Biochemist: The target is the gamma subunit of bacterial glutaconyl-CoA decarboxylase: MSVNVVAPMPGTITEILVNVGDQVQEDDEVLVLEAMKMENPICAPSAGKVKEIKVGAKDKVDTNQVLVVIE

The starting nanobody, numbered sequentially along its chain, is: EVQLVESGGGVVQPGRSLRLSCAASGFSLRRYLMHWVRQAPGKGLEWIGNIAKKGRTRYNPSLKSLVTISRDDSTNTLYLQMNSLRAEDTAIYYCARLAFNYAGYAGYSVSWGKGTLVTVSS

Predicted structure:
Amino acid sequence: MSVNVVAPMPGTITEILVNVGDQVQEDDEVLVLEAMKMENPICAPSAGKVKEIKVGAKDKVDTNQVLVVIE
Amino acid sequence: EVQLVESGGGVVQPGRSLRLSCAASGFSLRRYLMHWVRQAPGKGLEWIGNIAKKGRTRYNPSLKSLVTISRDDSTNTLYLQMNSLRAEDTAIYYCARLAFNYAGYAGYSVSWGKGTLVTVSS
């Protein structure tokens, strides 16, 4: 079953660190969210394959917005 | 109880180097995203950089060549090495622990140290 990686706070995506189809492990970094003027790597909450990336660099996001889907 | 205690600050001449320490207790540093930030007199917080759970470091681009973040898991201590210090580096330096919740309800928590003052003065 798939897992949604969500934004923990509002911010701006600065980097996408994975591609669709990539295998990730728990705590692998999938993207970077700029918030509070800090660059915050956002990590996979579980192992799986990247099914979908719903955001791109420079996109602004809100809390709970789905960023990446891992299955 | 989570505690972060910075040390190593003081008065230093321009051009010199300084290493700050952040002693952590109540948790393992390697399990959290750890940041260094600073606040110059009369200014807002400025992010210096971080070290992630798996050890990758990231830095504020304006400071990247002047700073290095490391940690020693055996002593549970975070370090900030600063080189070629300038008067504008005068600030209170803080370490911070960020914990994110990425699944379910989004959220985060921040634990701050008390700060250590660095004064760069001739």

Structural biologist: All structures and outcomes here come from computation, and none from experiment.

Biochemist: What does K54L do in the binder's CDR2?

Structural biologist: It makes no real difference in silico, so the starting design remains our reference, the best so far. Leucine gives up the salt bridge to target D28 but still rests against D27, suggesting the charge is dispensable while that packing survives.

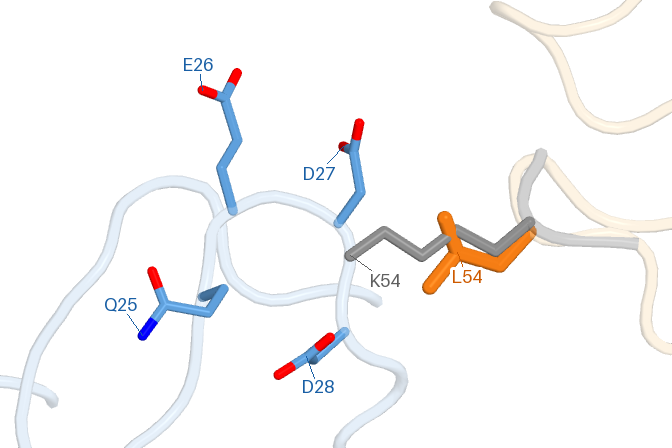
K54L beside target Q25, E26, D27 and D28, with the old side chain gray, the new one orange and target residues blue. Here and below, any dashes link polar atoms that lie close in one sampled model; a bond that most other predictions lack is treated as absent in the text.

Biochemist: What about L33M and H35M in CDR1, with N50Y in CDR2?

Structural biologist: That variant is predicted to destabilize the complex severely. All three new side chains touch the target, but two hydrogen bonds disappear: binder H35 to target N40, and binder N50 to the backbone of target E39. Binder R58 also switches from target E29 to E15. This target strand probably needs polar partners, though no single swap can be blamed.

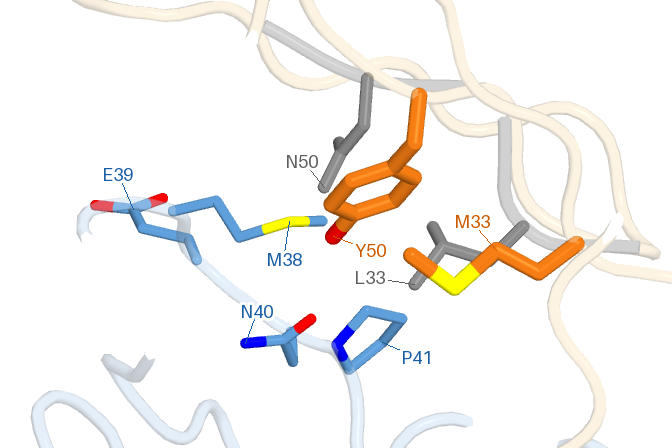
N50Y and L33M beside target M38, E39, N40 and P41.

Biochemist: And A106G in CDR3?

Structural biologist: It outperforms in silico and becomes the reference. The alanine's contact with target P8 goes, while the backbone hydrogen bond to target N64 stays. The contacts don't explain the gain, but glycine may let the loop turn with less strain.

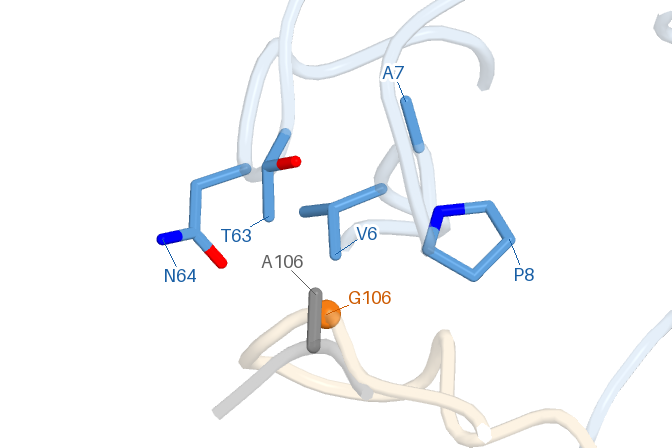
A106G near target V6, A7, P8, T63 and N64.

Biochemist: How does Y105R fare, next door?

Structural biologist: It is predicted to leave stability about the same and isn't kept. Tyrosine and arginine both merely graze target V6 and N64, so there seems little to gain or lose.

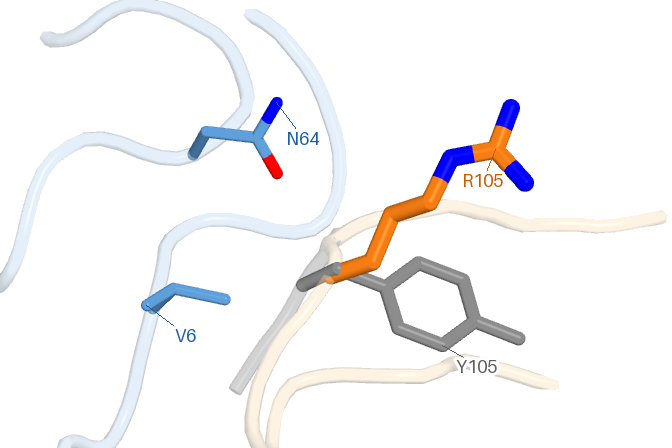
Y105R near target V6 and N64.

Biochemist: What happens with L33G in CDR1?

Structural biologist: The variant underperforms in silico. Leucine lies against target N40 and P41, which glycine cannot reach. The hydrogen bonds from binder H35 and N50 vanish too, so the leucine may help hold its polar neighbors against the strand.

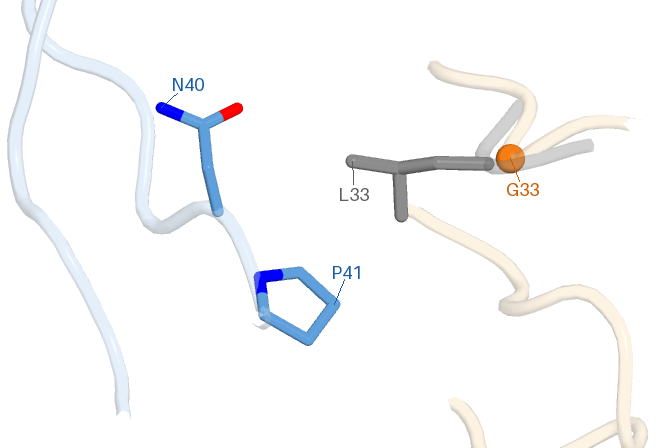
L33G beside target N40 and P41.

Biochemist: Suppose each CDR takes a swap: H35Y, N50K and G104H?

Structural biologist: That underperforms badly in silico. In the reference, these positions hydrogen-bond to target N40 and the backbones of E39 and N4, respectively. The variant can't be placed reliably on the target, so its contacts are unknown. Crowding by three larger side chains is only a guess.

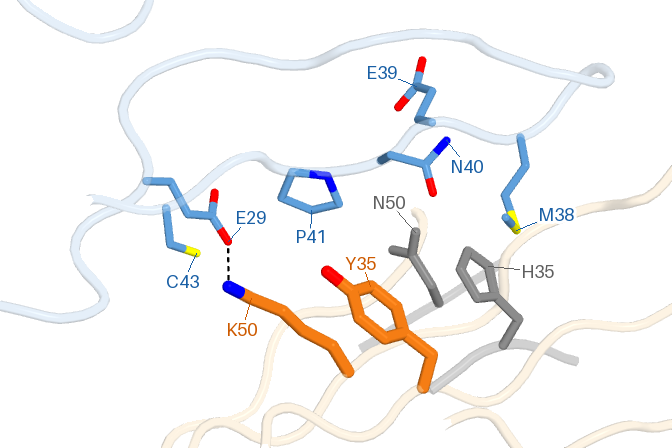
H35Y and N50K with target E29, M38, E39, N40, P41 and C43.

Biochemist: And A52L in CDR2, with G104S and G107A in CDR3?

Structural biologist: They come out level with the reference in silico, and none is retained. Leucine settles against target E29 and P41, which alanine hardly reaches, and serine preserves the backbone bond to target N4. However, position 107 loses its backbone bond to target P8. Gains and losses may cancel.

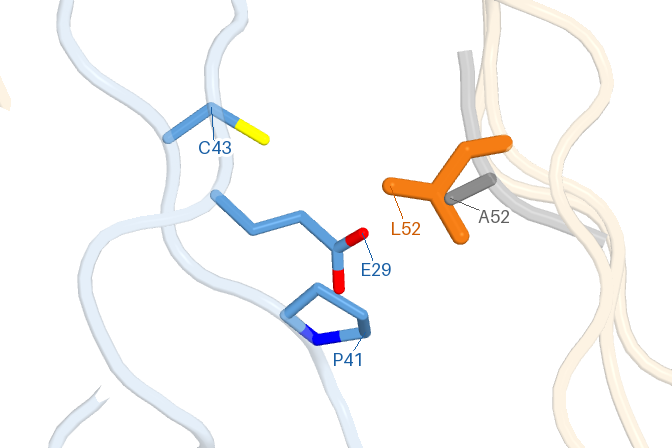
A52L beside target E29, P41 and C43.

Biochemist: What does Y108I do in CDR3?

Structural biologist: It is predicted to destabilize the complex. Either side chain touches target M9, but binder Y102 loses its contact with target V5 and its hydrogen bond to the C43 backbone. The ring at 108 may help position the rest of the loop.

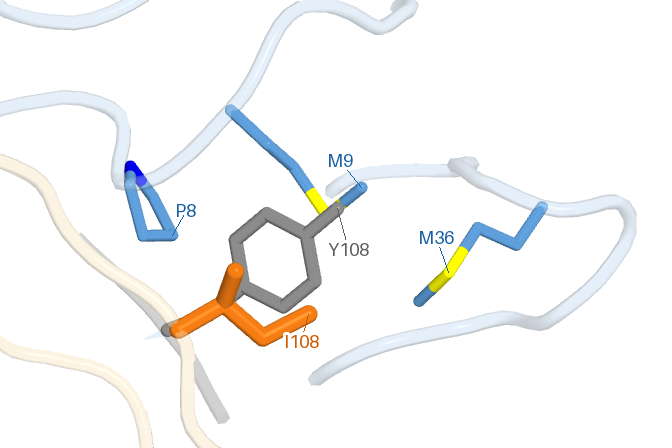
Y108I near target P8, M9 and M36.

Biochemist: Back in CDR2, what about K54H?

Structural biologist: It underperforms in silico. The salt bridge to target D28 goes, and histidine only brushes D27. Leucine loses the same bridge at no apparent cost, so the poorer fit of a rigid ring against D27 may be the difference.

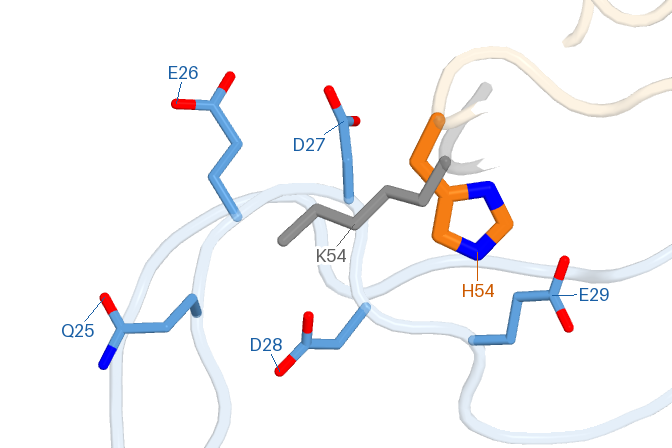
K54H beside target Q25, E26, D27, D28 and E29.

Biochemist: And K54H with R56L in the same loop, plus Y102F in CDR3?

Structural biologist: The combination is predicted to destabilize the complex. Histidine does lean on target D27 here, but the D28 bridge is again missing. Position 56 is peripheral with either residue. Phenylalanine keeps the backbone pairing with target V6 but lacks tyrosine's hydroxyl, and the hydrogen bond to target C43 disappears. Since K54H alone carries a penalty, the cost of the other swaps is unclear.

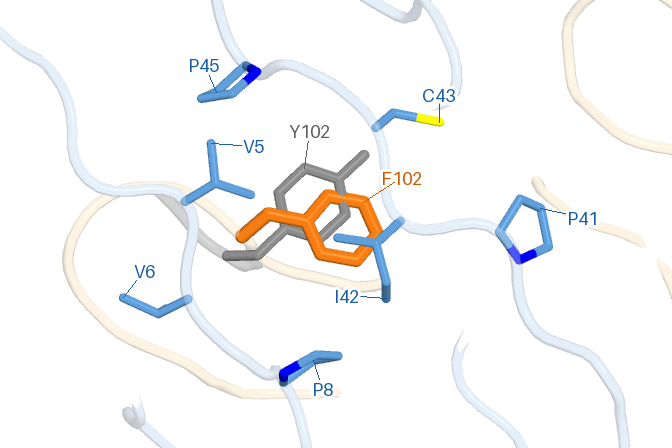
Y102F among target V5, V6, P8, P41, I42, C43 and P45.

Biochemist: What if Y102F and G107A come with R58V in CDR2?

Structural biologist: A large destabilization is predicted. Arginine forms a salt bridge with target E29 and lies against P41, whereas the short, neutral valine only skims E39. The hydrogen bonds to the target backbone at C43 and P8 also go. The other two swaps each appear in less damaging variants, which makes R58V a suspect without isolating it.

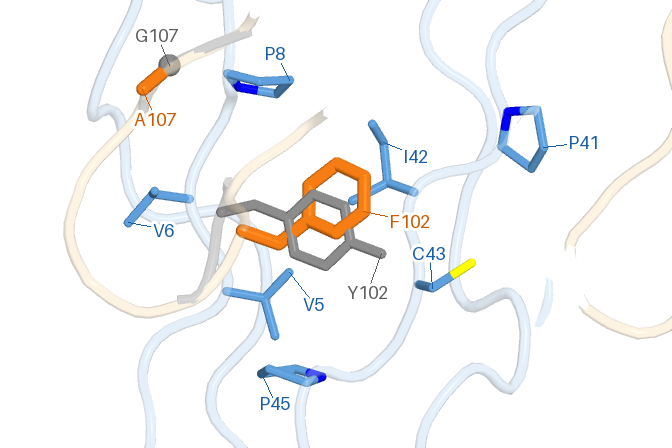
Y102F and G107A with target V5, V6, P8, P41, I42, C43 and P45.

Biochemist: How about F100I, A103Q and V110I, all in CDR3?

Structural biologist: Together they are predicted to stabilize the complex, and they join A106G in the reference. Binder I110 reaches target M36, and binder L98 picks up target M9 and N40. Yet I100 keeps only target P8, position 103 lets go of target P45, and the backbone bonds to target V6 and N4 are lost. Better hydrophobic packing around the methionines may outweigh this, but the credit can't be divided.

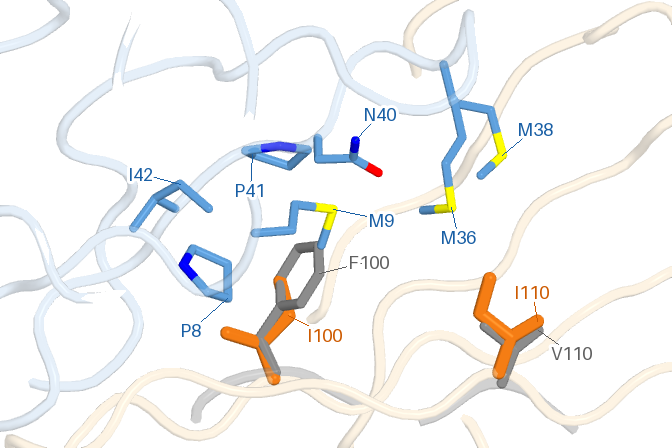
F100I and V110I near target P8, M9, M36, M38, N40, P41 and I42.

Biochemist: What does L98I do, early in CDR3?

Structural biologist: It underperforms the new reference in silico. The side chain trades target M9 and N40 for M38, and although binder Y102 regains its backbone bond to target V6, it leaves P45. Isoleucine branches closer to the backbone, which may suit this spot less well.

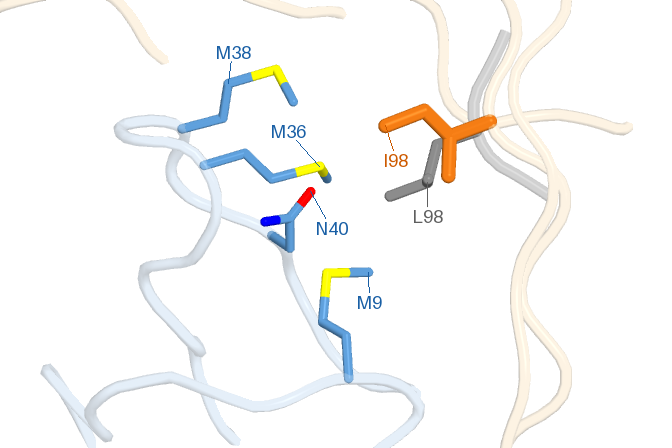
L98I among target M9, M36, M38 and N40.

Biochemist: And Y108K, further along that loop?

Structural biologist: That is predicted to destabilize the complex greatly. In this reference, tyrosine covers target P8, M9 and M36, while lysine holds only M9. Binder Y102 also slips off target C43 and P45. A flexible, charged chain seems a poor substitute for a ring on this nonpolar patch.

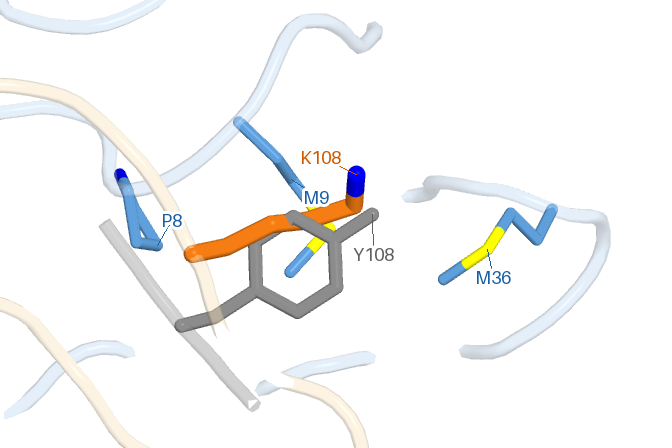
Y108K beside target P8, M9 and M36.

Biochemist: What comes of I100M, also in CDR3?

Structural biologist: It outperforms in silico and is carried into the reference. Where isoleucine touches only target P8, methionine spans P8, M9, N40 and I42, as the original phenylalanine does. Binder Y102 also recovers target V5 and its backbone bond to V6. A long, flexible hydrophobic chain probably fills this space better than a short, branched one.

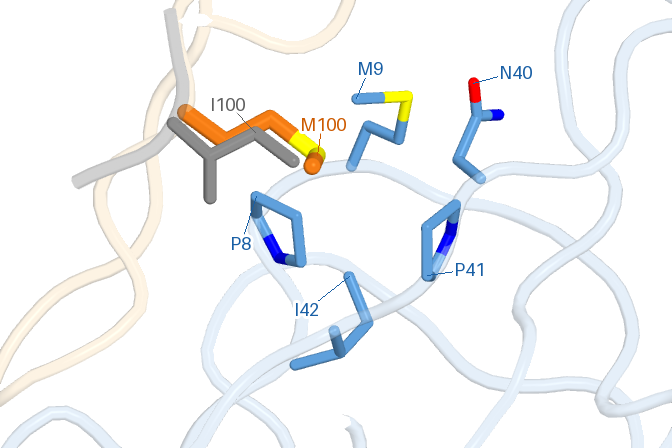
I100M among target P8, M9, N40, P41 and I42.

Biochemist: How does Y105R behave in this version of CDR3?

Structural biologist: Predicted stability is again essentially unchanged, so tyrosine stays. Arginine only grazes target N64, and tyrosine does little more, consistent with a position at the interface's edge.

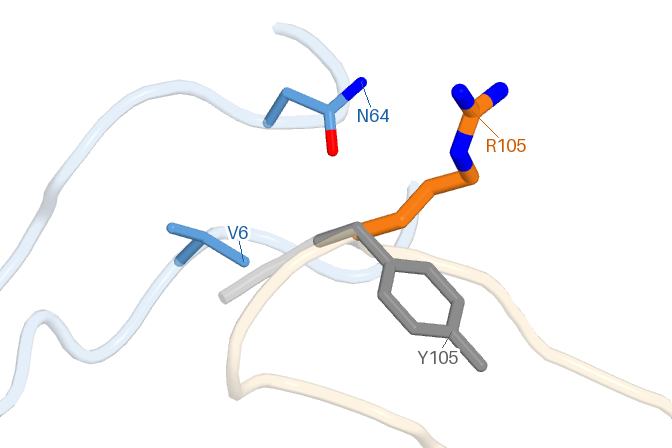
Y105R beside target V6 and N64.

Biochemist: And L29V in CDR1?

Structural biologist: It ties with the reference in silico and is set aside. Neither side chain makes lasting contact with the target, which probably explains the indifference.

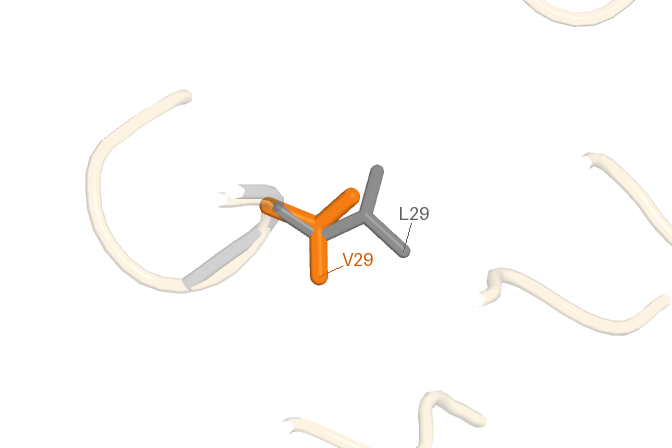
L29V, with no target residue close enough to be drawn.

Biochemist: Which design comes out best overall?

Structural biologist: The one carrying F100M, A103Q, A106G and V110I relative to the start, which it far outperforms in silico, with a confidently predicted interface. Its sequence is: EVQLVESGGGVVQPGRSLRLSCAASGFSLRRYLMHWVRQAPGKGLEWIGNIAKKGRTRYNPSLKSLVTISRDDSTNTLYLQMNSLRAEDTAIYYCARLAMNYQGYGGYSISWGKGTLVTVSS

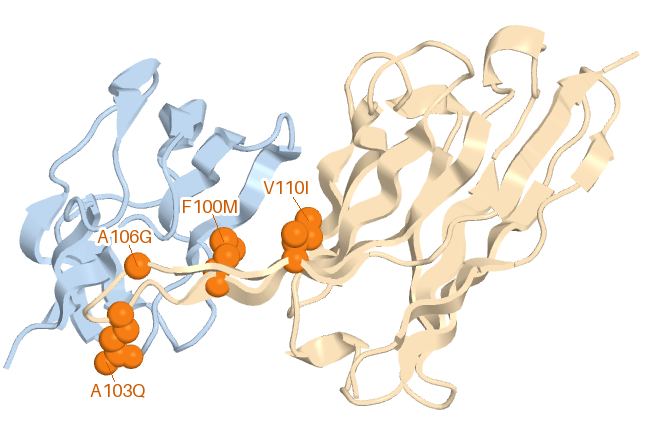
The final complex, with the target pale blue, the binder pale orange and side chains that differ from the start as orange spheres.

Biochemist: So what does this target want from a binder?

Structural biologist: The predictions favor a CDR3 that covers the nonpolar surface around target P8, M9, M36 and I42 with well-fitted side chains: leucine at 98, methionine at 100 and tyrosine at 108. Binder Y102 adds packing and hydrogen bonds to the target backbone. Glycine is preferred to alanine at 106, and binder G104 and G107 pair with the target through their backbones.

Outside CDR3, they favor binder L33, H35 and N50 along the target strand from M38 to P41, and positive residues facing the acidic stretch from D27 to E29, probably R58 especially, while 54 also tolerates leucine. Binder positions 29 and 105 seem to matter little.

They argue against removing the side chain at 33, replacing the polar pair at 35 and 50 together, or placing histidine at 54, isoleucine at 98 or 108, and particularly lysine at 108.